The binder covers a largely helical patch on the large ribosomal subunit protein bL12 from the Terrabacteria group, where exposed aliphatic side chains lie among lysines, an arginine and a few acidic residues. Every structure and outcome described here is a computed prediction, with no affinity measurement behind it.

Target sequence: MTKEQIIEAVKNMTVLELNELVKAIEEEFGVTAAAPVVVAGGAAAGAEAAAEKTEFDVILADAGAQKIKVIKVVREITGLGLKEAKDLVDNTPKPIKEGIAKEEAEEIKAALEEAGAKVEIK

Starting binder sequence: GMSRREAVRLLIEMLEELLEEVEDVEDPEMMRVMDRMYDEGMDILEEVEEDYNEVSLRKVRRFRIRFSIVMAIKALLQ

Structure prediction before any mutation:
């Protein structure tokens, strides 16, 4: 594999793919890569198109008219006790989940909206 | 007999009261009982809304009795 082929492959990688490659190299050669800031800086130009947000927060913006149904869904999602879930729903806007994948965030949003809540993914 | 609409209203009223009453509960066992009762009541409500029959009607009646007992015990503990 030539240097040019390696450069082309790296140029087509997302930030996530580059991080996985770095981890594989570290494991193969038994070393830890240089400071992440330097590596991230070196990949910034190629990674910006691929640096889509990967962690999302689900915000319960408003409980709506059916608070009892929203509380049930919140308890299922969070595992909170009834008192804590009620407090959360009574004091909207509040985060329900933080730092989760987009697909999971969309599922949670759909469940809460089905119960009549207003939900934001940020 | 109790109509579907009456069963739904009764369940909602009990669940709303449960939400109000849980605010001042500090006893961990009572909190766990009320947590479970809320989940059970919501399951029965969903069942009644989906398929109202003699089975779901009996669940509403049993839930009402248990709800009354729990509220009475909570009042005695205060």

The binder is a 78-residue minibinder that meets the target with its first two helices. From helix 1, Leu15, Leu18, Leu19 and Val22 cover target Ile68, Ile71 and Leu82, while Glu23 pairs with target Lys86. From helix 2, Tyr38 and Met42 rest against the target helix that carries Ile68, Asp35 hydrogen-bonds to the backbone of target Leu82, and Asp39, Glu46 and Glu49 form salt bridges with target Arg75, Lys72 and Lys69, respectively. Each design adds mutations to the running best, which is initially this starting binder.

In design 1, L45W and E49Q within helix 2 have a neutral influence on predicted binding to the target. Binder Leu45 only grazes target Ile68, whereas the larger tryptophan lies against both Ile68 and Lys69. Gln49, being uncharged, gives up the salt bridge to Lys69. The added packing may offset the lost ion pair, or neither may matter much. The starting binder remains the running best.

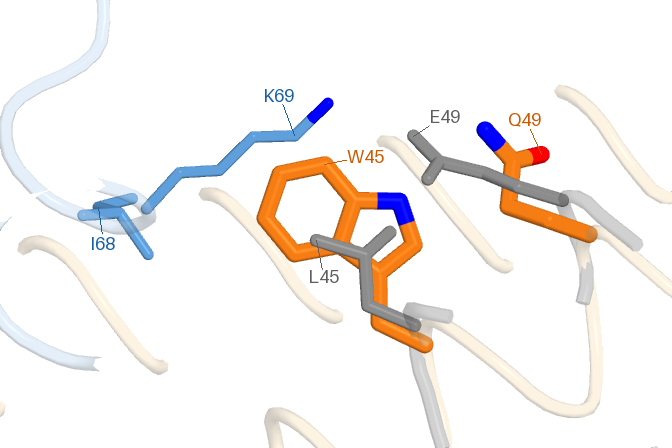
L45W and E49Q beside target Ile68 and Lys69, with old side chains in gray, new ones in orange and target residues in blue. Each close-up shows one of several predicted models, with close polar atoms joined by dashes; some don't hold up in repeat predictions, and the text doesn't count them.

In terms of binding the target, L15F and D39S presumably make design 2 far inferior to the running best. Phe15 on helix 1 contacts target Ile68 as the leucine does, but Ser39 on helix 2 cannot keep the salt bridge to Arg75. Binder Asp35 pairs with that arginine instead, and Val22 loses contact with target Leu82. The bulkier ring, the missing charge or both may unsettle the fit, and the pair is dropped.

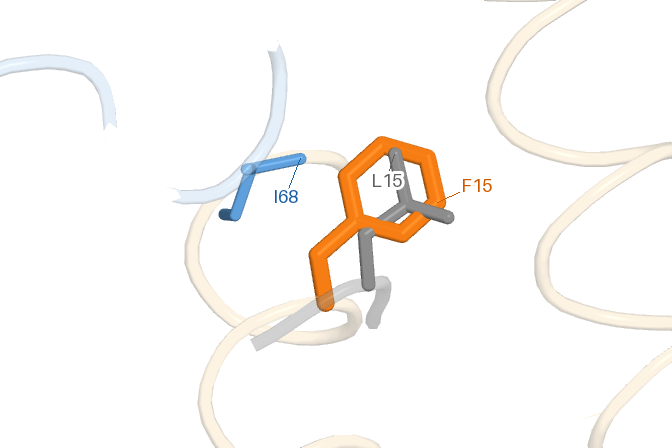
L15F next to target Ile68.

Once L15Q and V22P are introduced into helix 1, design 3 is predicted to be a much weaker binder. Gln15 still reaches target Ile68, but brings a polar amide to a hydrophobic surface. Pro22 keeps the valine's contact with Lys83 and loses the one with Leu82. Proline lacks a backbone amide hydrogen and may distort the end of the helix, which would fit binder Met31 also leaving Lys83. Neither mutation is kept.

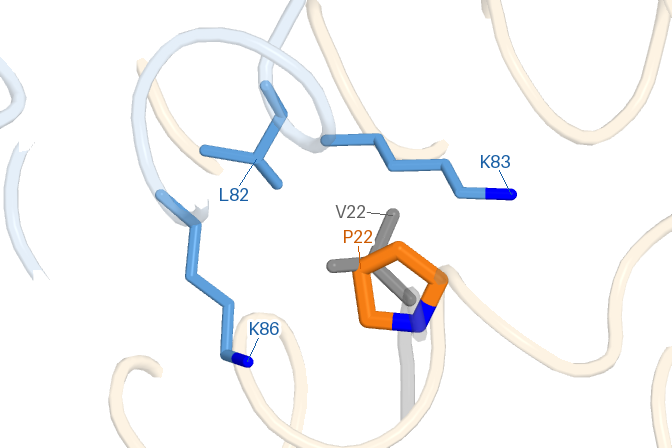
V22P with target Leu82, Lys83 and Lys86.

In design 4, D43E and E46Q within helix 2 are computed to leave binding essentially unchanged. Binder Asp43 only brushes target Lys72 and Glu46 forms a salt bridge with it, but neither replacement makes a lasting contact. The Glu46 bridge therefore appears dispensable, as ion pairs exposed to water often are. The running best stands.

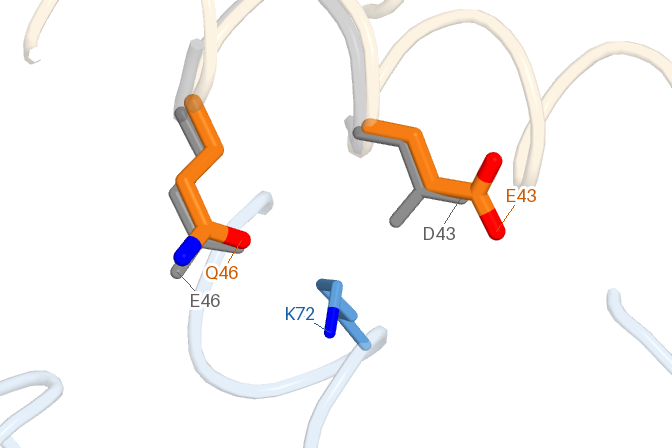
D43E and E46Q near target Lys72.

For binding the target, E23Y and D35E presumably make design 5 inferior to the running best. Tyr23 retains the backbone hydrogen bond to target Lys83 but forfeits the salt bridge and packing with Lys86. Glu35, longer than aspartate by a methylene, still bonds to the backbone of Leu82 yet no longer sits against Gly81. Either loss could account for the decline, and both mutations are discarded.

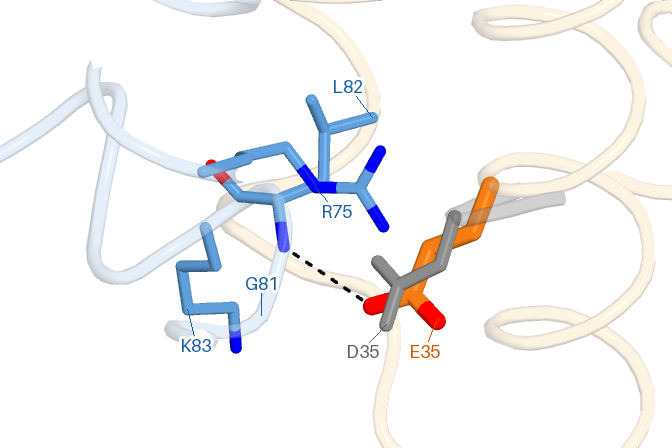
D35E among target Arg75, Gly81, Leu82 and Lys83.

With E20Q and D35P in place, design 6 is expected to be a far weaker binder. No reliable bound arrangement emerges, so only the old contacts offer clues. Binder Glu20 is marginal to target Lys86, whereas Asp35 nestles against Gly81 and Leu82. Proline cannot supply the aspartate's side-chain hydrogen bond and tends to kink helices, making it the likelier cause. The running best is unchanged.

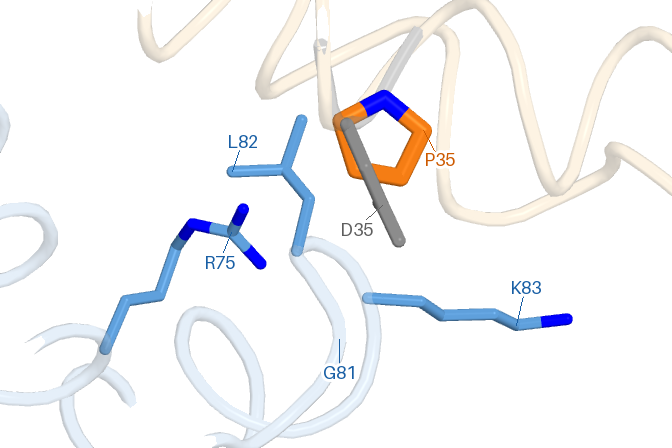
D35P, laid onto the earlier design's pose, with target Arg75, Gly81, Leu82 and Lys83.

In design 7, Y38S and E49D within helix 2 strongly disfavor predicted binding, and the binder's placement becomes uncertain. Binder Tyr38 spans target Ile68, Ile71, Lys72 and Leu82, a space that serine is much too small to fill. Asp49 shortens the side chain that reaches Lys69, but design 1 tolerates the loss of that salt bridge, so removal of the ring is the more probable explanation. The pair is set aside.

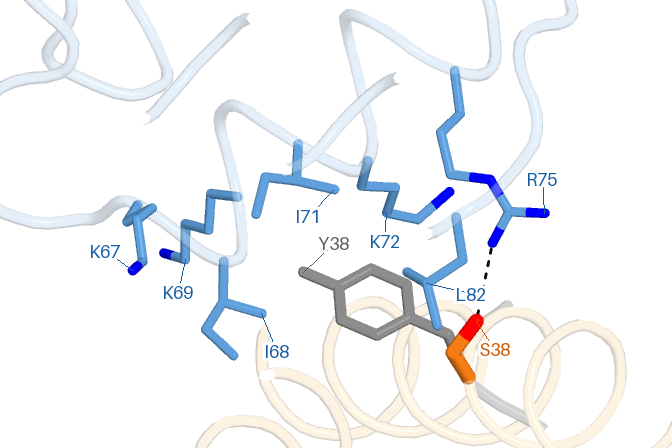
Y38S facing target Ile68, Ile71, Lys72 and Leu82.

As regards binding the target, L19W and L45Y presumably leave design 8 well below the running best. Leu19 lies on target Ile71, Leu82 and Lys86. Trp19 keeps Ile71 and Lys86 but leaves Leu82, spreading toward Lys67, Val89 and Asp90, while Tyr45 rests on Lys69. Since position 45 accepts tryptophan in design 1, the ring at position 19 is more suspect, and its wider reach may simply reflect a poor fit. Neither is retained.

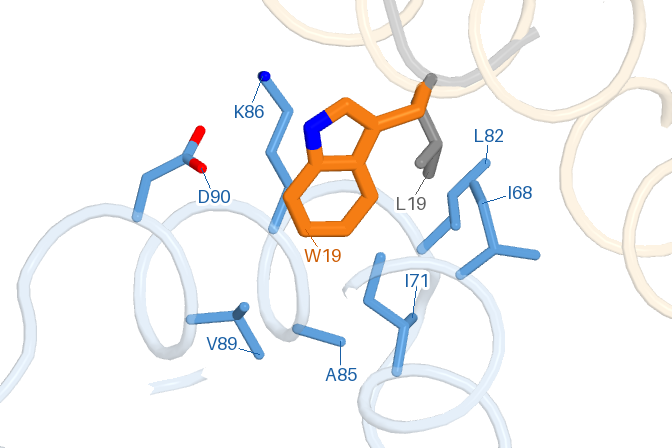
L19W amid target Ile71, Leu82, Lys86, Val89 and Asp90.

Once Y38F and F67H are introduced, design 9 becomes a tighter binder by prediction. Phe38 lacks the tyrosine's hydrogen bond to the backbone of target Ile68, but preserves its packing and adds Arg75. A plain aromatic ring may suit this mostly nonpolar site, since a buried hydroxyl must shed its water. Binder position 67, on helix 3, stays clear of the target before and after, though an indirect effect cannot be excluded. Both mutations are carried forward in the new running best.

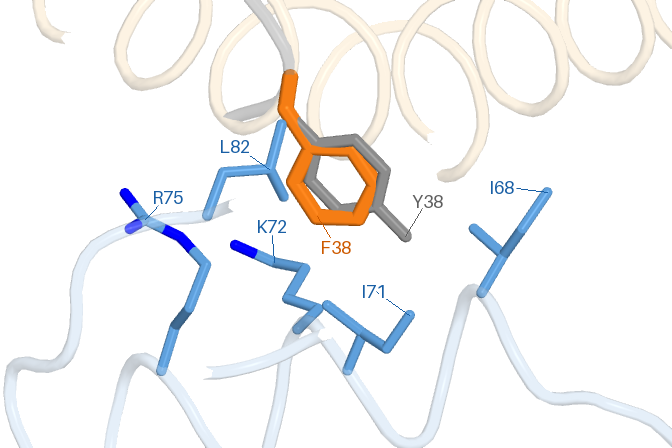
Y38F with target Ile68, Ile71, Lys72, Arg75 and Leu82, the old binder laid onto the new pose.

In design 10, E20R within helix 1 and M31R within helix 2 together favor predicted binding. Arg31 rests on target Lys83 as the methionine does and adds a salt bridge to Glu84, which plausibly outweighs having two positive charges close together. Arg20 makes no persistent contact where Glu20 grazes Lys86, and binder Glu23 loses its backbone hydrogen bond to Lys83. The new ion pair is the most visible gain, although it is not tested alone. This design becomes the running best.

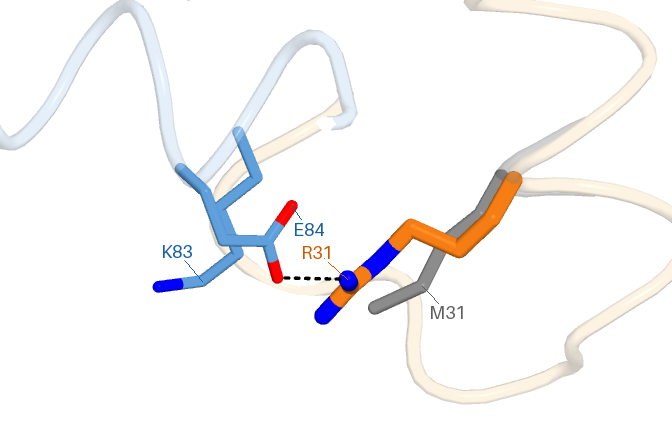
M31R beside target Lys83 and Glu84.

In terms of binding the target, L18S and D35W presumably make design 11 greatly inferior to the running best. The complex cannot be modelled with confidence. Tryptophan probably crowds the spot where Asp35 meets target Gly81 and the Leu82 backbone. Leu18 by now has little contact with Leu82, but serine there could loosen the binder's own hydrophobic packing. Both are dropped.

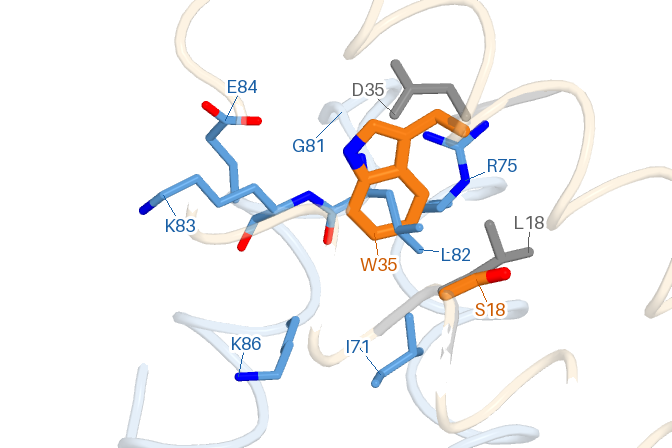
D35W and L18S, laid onto the earlier design's pose, near target Arg75, Gly81, Leu82 and Lys83.

After L18F and V22N are introduced into helix 1, design 12 is modelled as a much weaker binder. Phe18 contacts target Leu82 no more than the leucine does. Asn22 stays on Leu82 but loses Lys83, and binder Phe38 slips away from Arg75. A polar amide probably covers Leu82 less favorably than valine, although the larger residue at position 18 may share the blame. The running best stays.

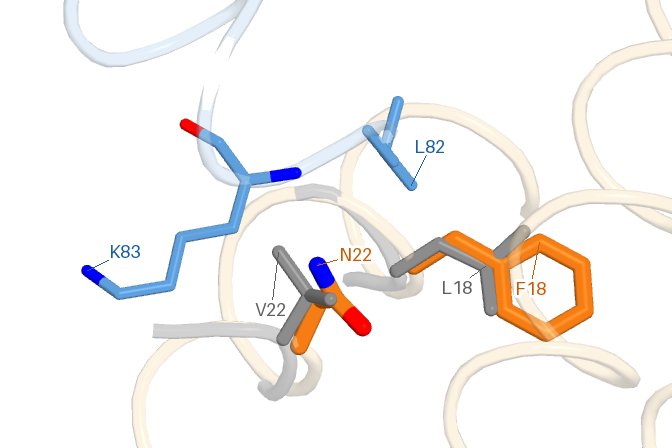
V22N and L18F with target Leu82 and Lys83.

In design 13, L19D and E23N within helix 1 are predicted to disfavor binding heavily. Asp19 forms salt bridges with target Lys67 and Lys86 and touches Ile68, but abandons Ile71 and Leu82. Asn23 rests on Lys86 without the glutamate's ion pair. The new bridges apparently cannot repay these losses. As in design 8, the decline accompanies position 19 leaving Leu82, and the mutations are not kept.

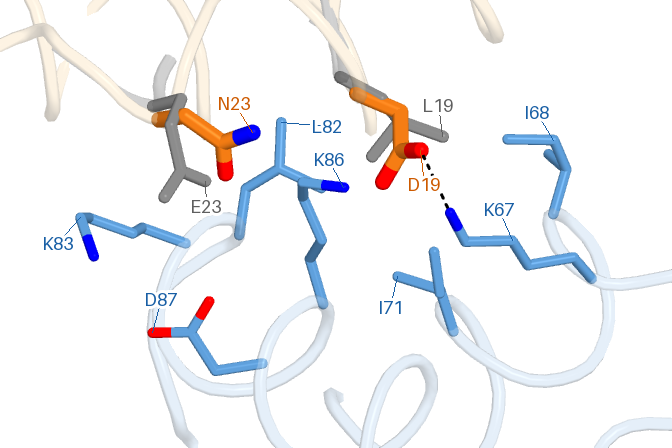
L19D and E23N among target Lys67, Ile68, Ile71, Leu82 and Lys86.

With respect to binding the target, V22W and F38W presumably place design 14 far behind the running best. Trp22 touches target Leu82 and Lys83 as the valine does, and Trp38 keeps the phenylalanine's partners except Arg75. Elsewhere, binder Arg31 loses its packing on Lys83 and its bridge to Glu84, and Asp35 leaves Gly81. The oversized rings may push helix 2 out of position, and new salt bridges to Arg75 and Lys72 do not compensate. The pair is discarded.

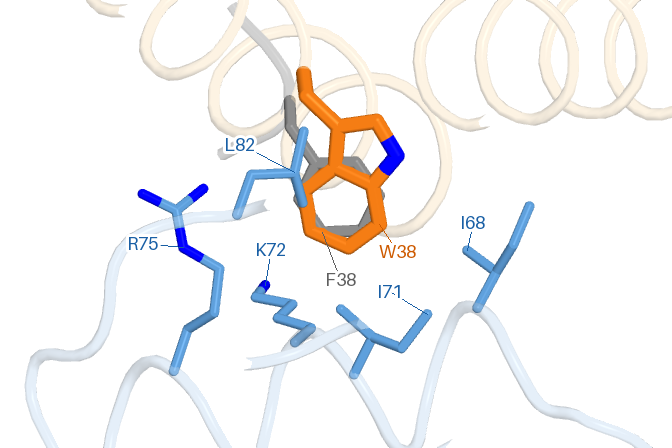
F38W against target Ile68, Ile71, Lys72, Arg75 and Leu82.

Once I12T and I73L are introduced, design 15 is expected to be neither a tighter nor a weaker binder. Position 12 on helix 1 only skims target Ile68 as either isoleucine or threonine, and position 73 on helix 3 makes no sustained contact. Binder Glu49 regains its bridge to Lys69 without evident benefit. These sites seem to tolerate modest changes, and the running best holds.

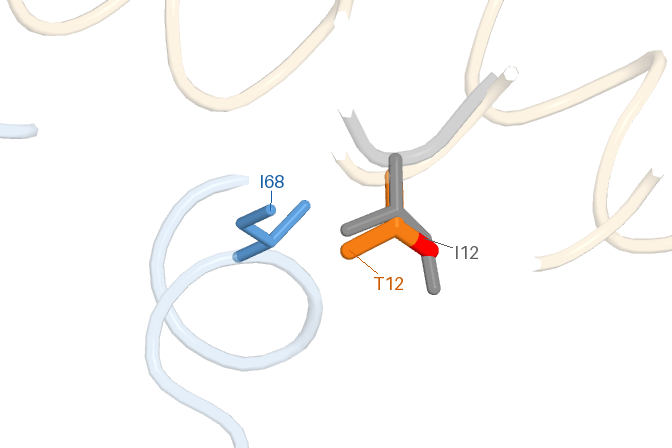
I12T near target Ile68.

In design 16, L18Q within helix 1 and D35A within helix 2 strongly disfavor computed binding. Gln18 loses the leucine's faint contact with target Leu82. Ala35 has no side-chain hydrogen bond to offer the Leu82 backbone and only grazes that residue and Arg75. The binder shifts on the target, and Phe38 parts from Arg75. This fits a role for Asp35 in positioning the binder, though the polar residue at position 18 may contribute. Neither mutation is adopted.

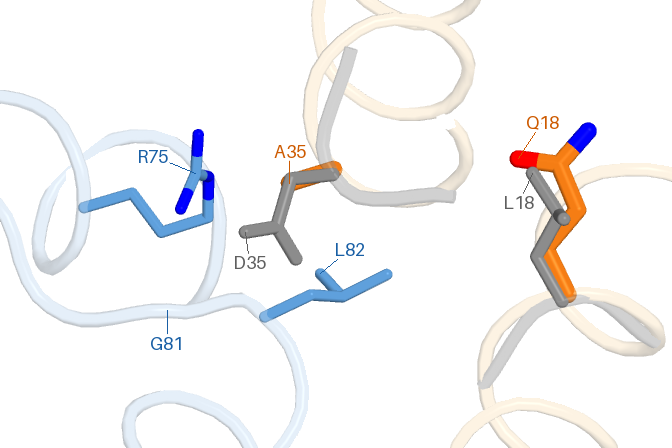
D35A and L18Q with target Arg75, Gly81 and Leu82.

The best design overall is design 10, which carries E20R, M31R, Y38F and F67H. It is predicted to bind better than the starting binder, and its interface is modelled with confidence.

Final binder sequence: GMSRREAVRLLIEMLEELLREVEDVEDPEMRRVMDRMFDEGMDILEEVEEDYNEVSLRKVRRFRIRHSIVMAIKALLQ

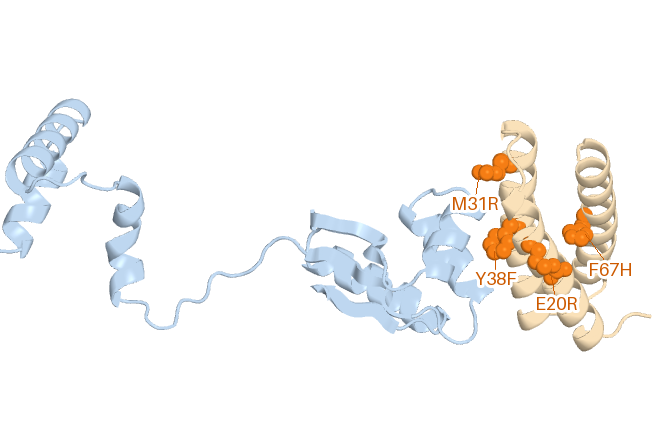
The final complex, with the target in pale blue, the binder in pale orange and the side chains that differ from the start as orange spheres.

Because all mutations come in pairs, preferences at single positions are inferences. The predictions favor closely sized hydrophobic side chains over target Ile68, Ile71 and Leu82: leucine at binder position 19, valine at 22 and phenylalanine at 38, supported by Met42 and by leucines at 15 and 18. They also favor aspartate at position 35, fitted against target Gly81 and bonded to the Leu82 backbone. Around this center, the favored arrangement pairs binder Glu23 with target Lys86, Asp39 with Arg75 and Arg31 with Glu84, whereas the outlying bridges from Glu46 and Glu49 appear optional. The predictions argue against tryptophan at positions 19, 22, 35 or 38, polar replacements for the central hydrophobic residues, proline in the contacting helices, and giving up hydrophobic coverage for extra salt bridges.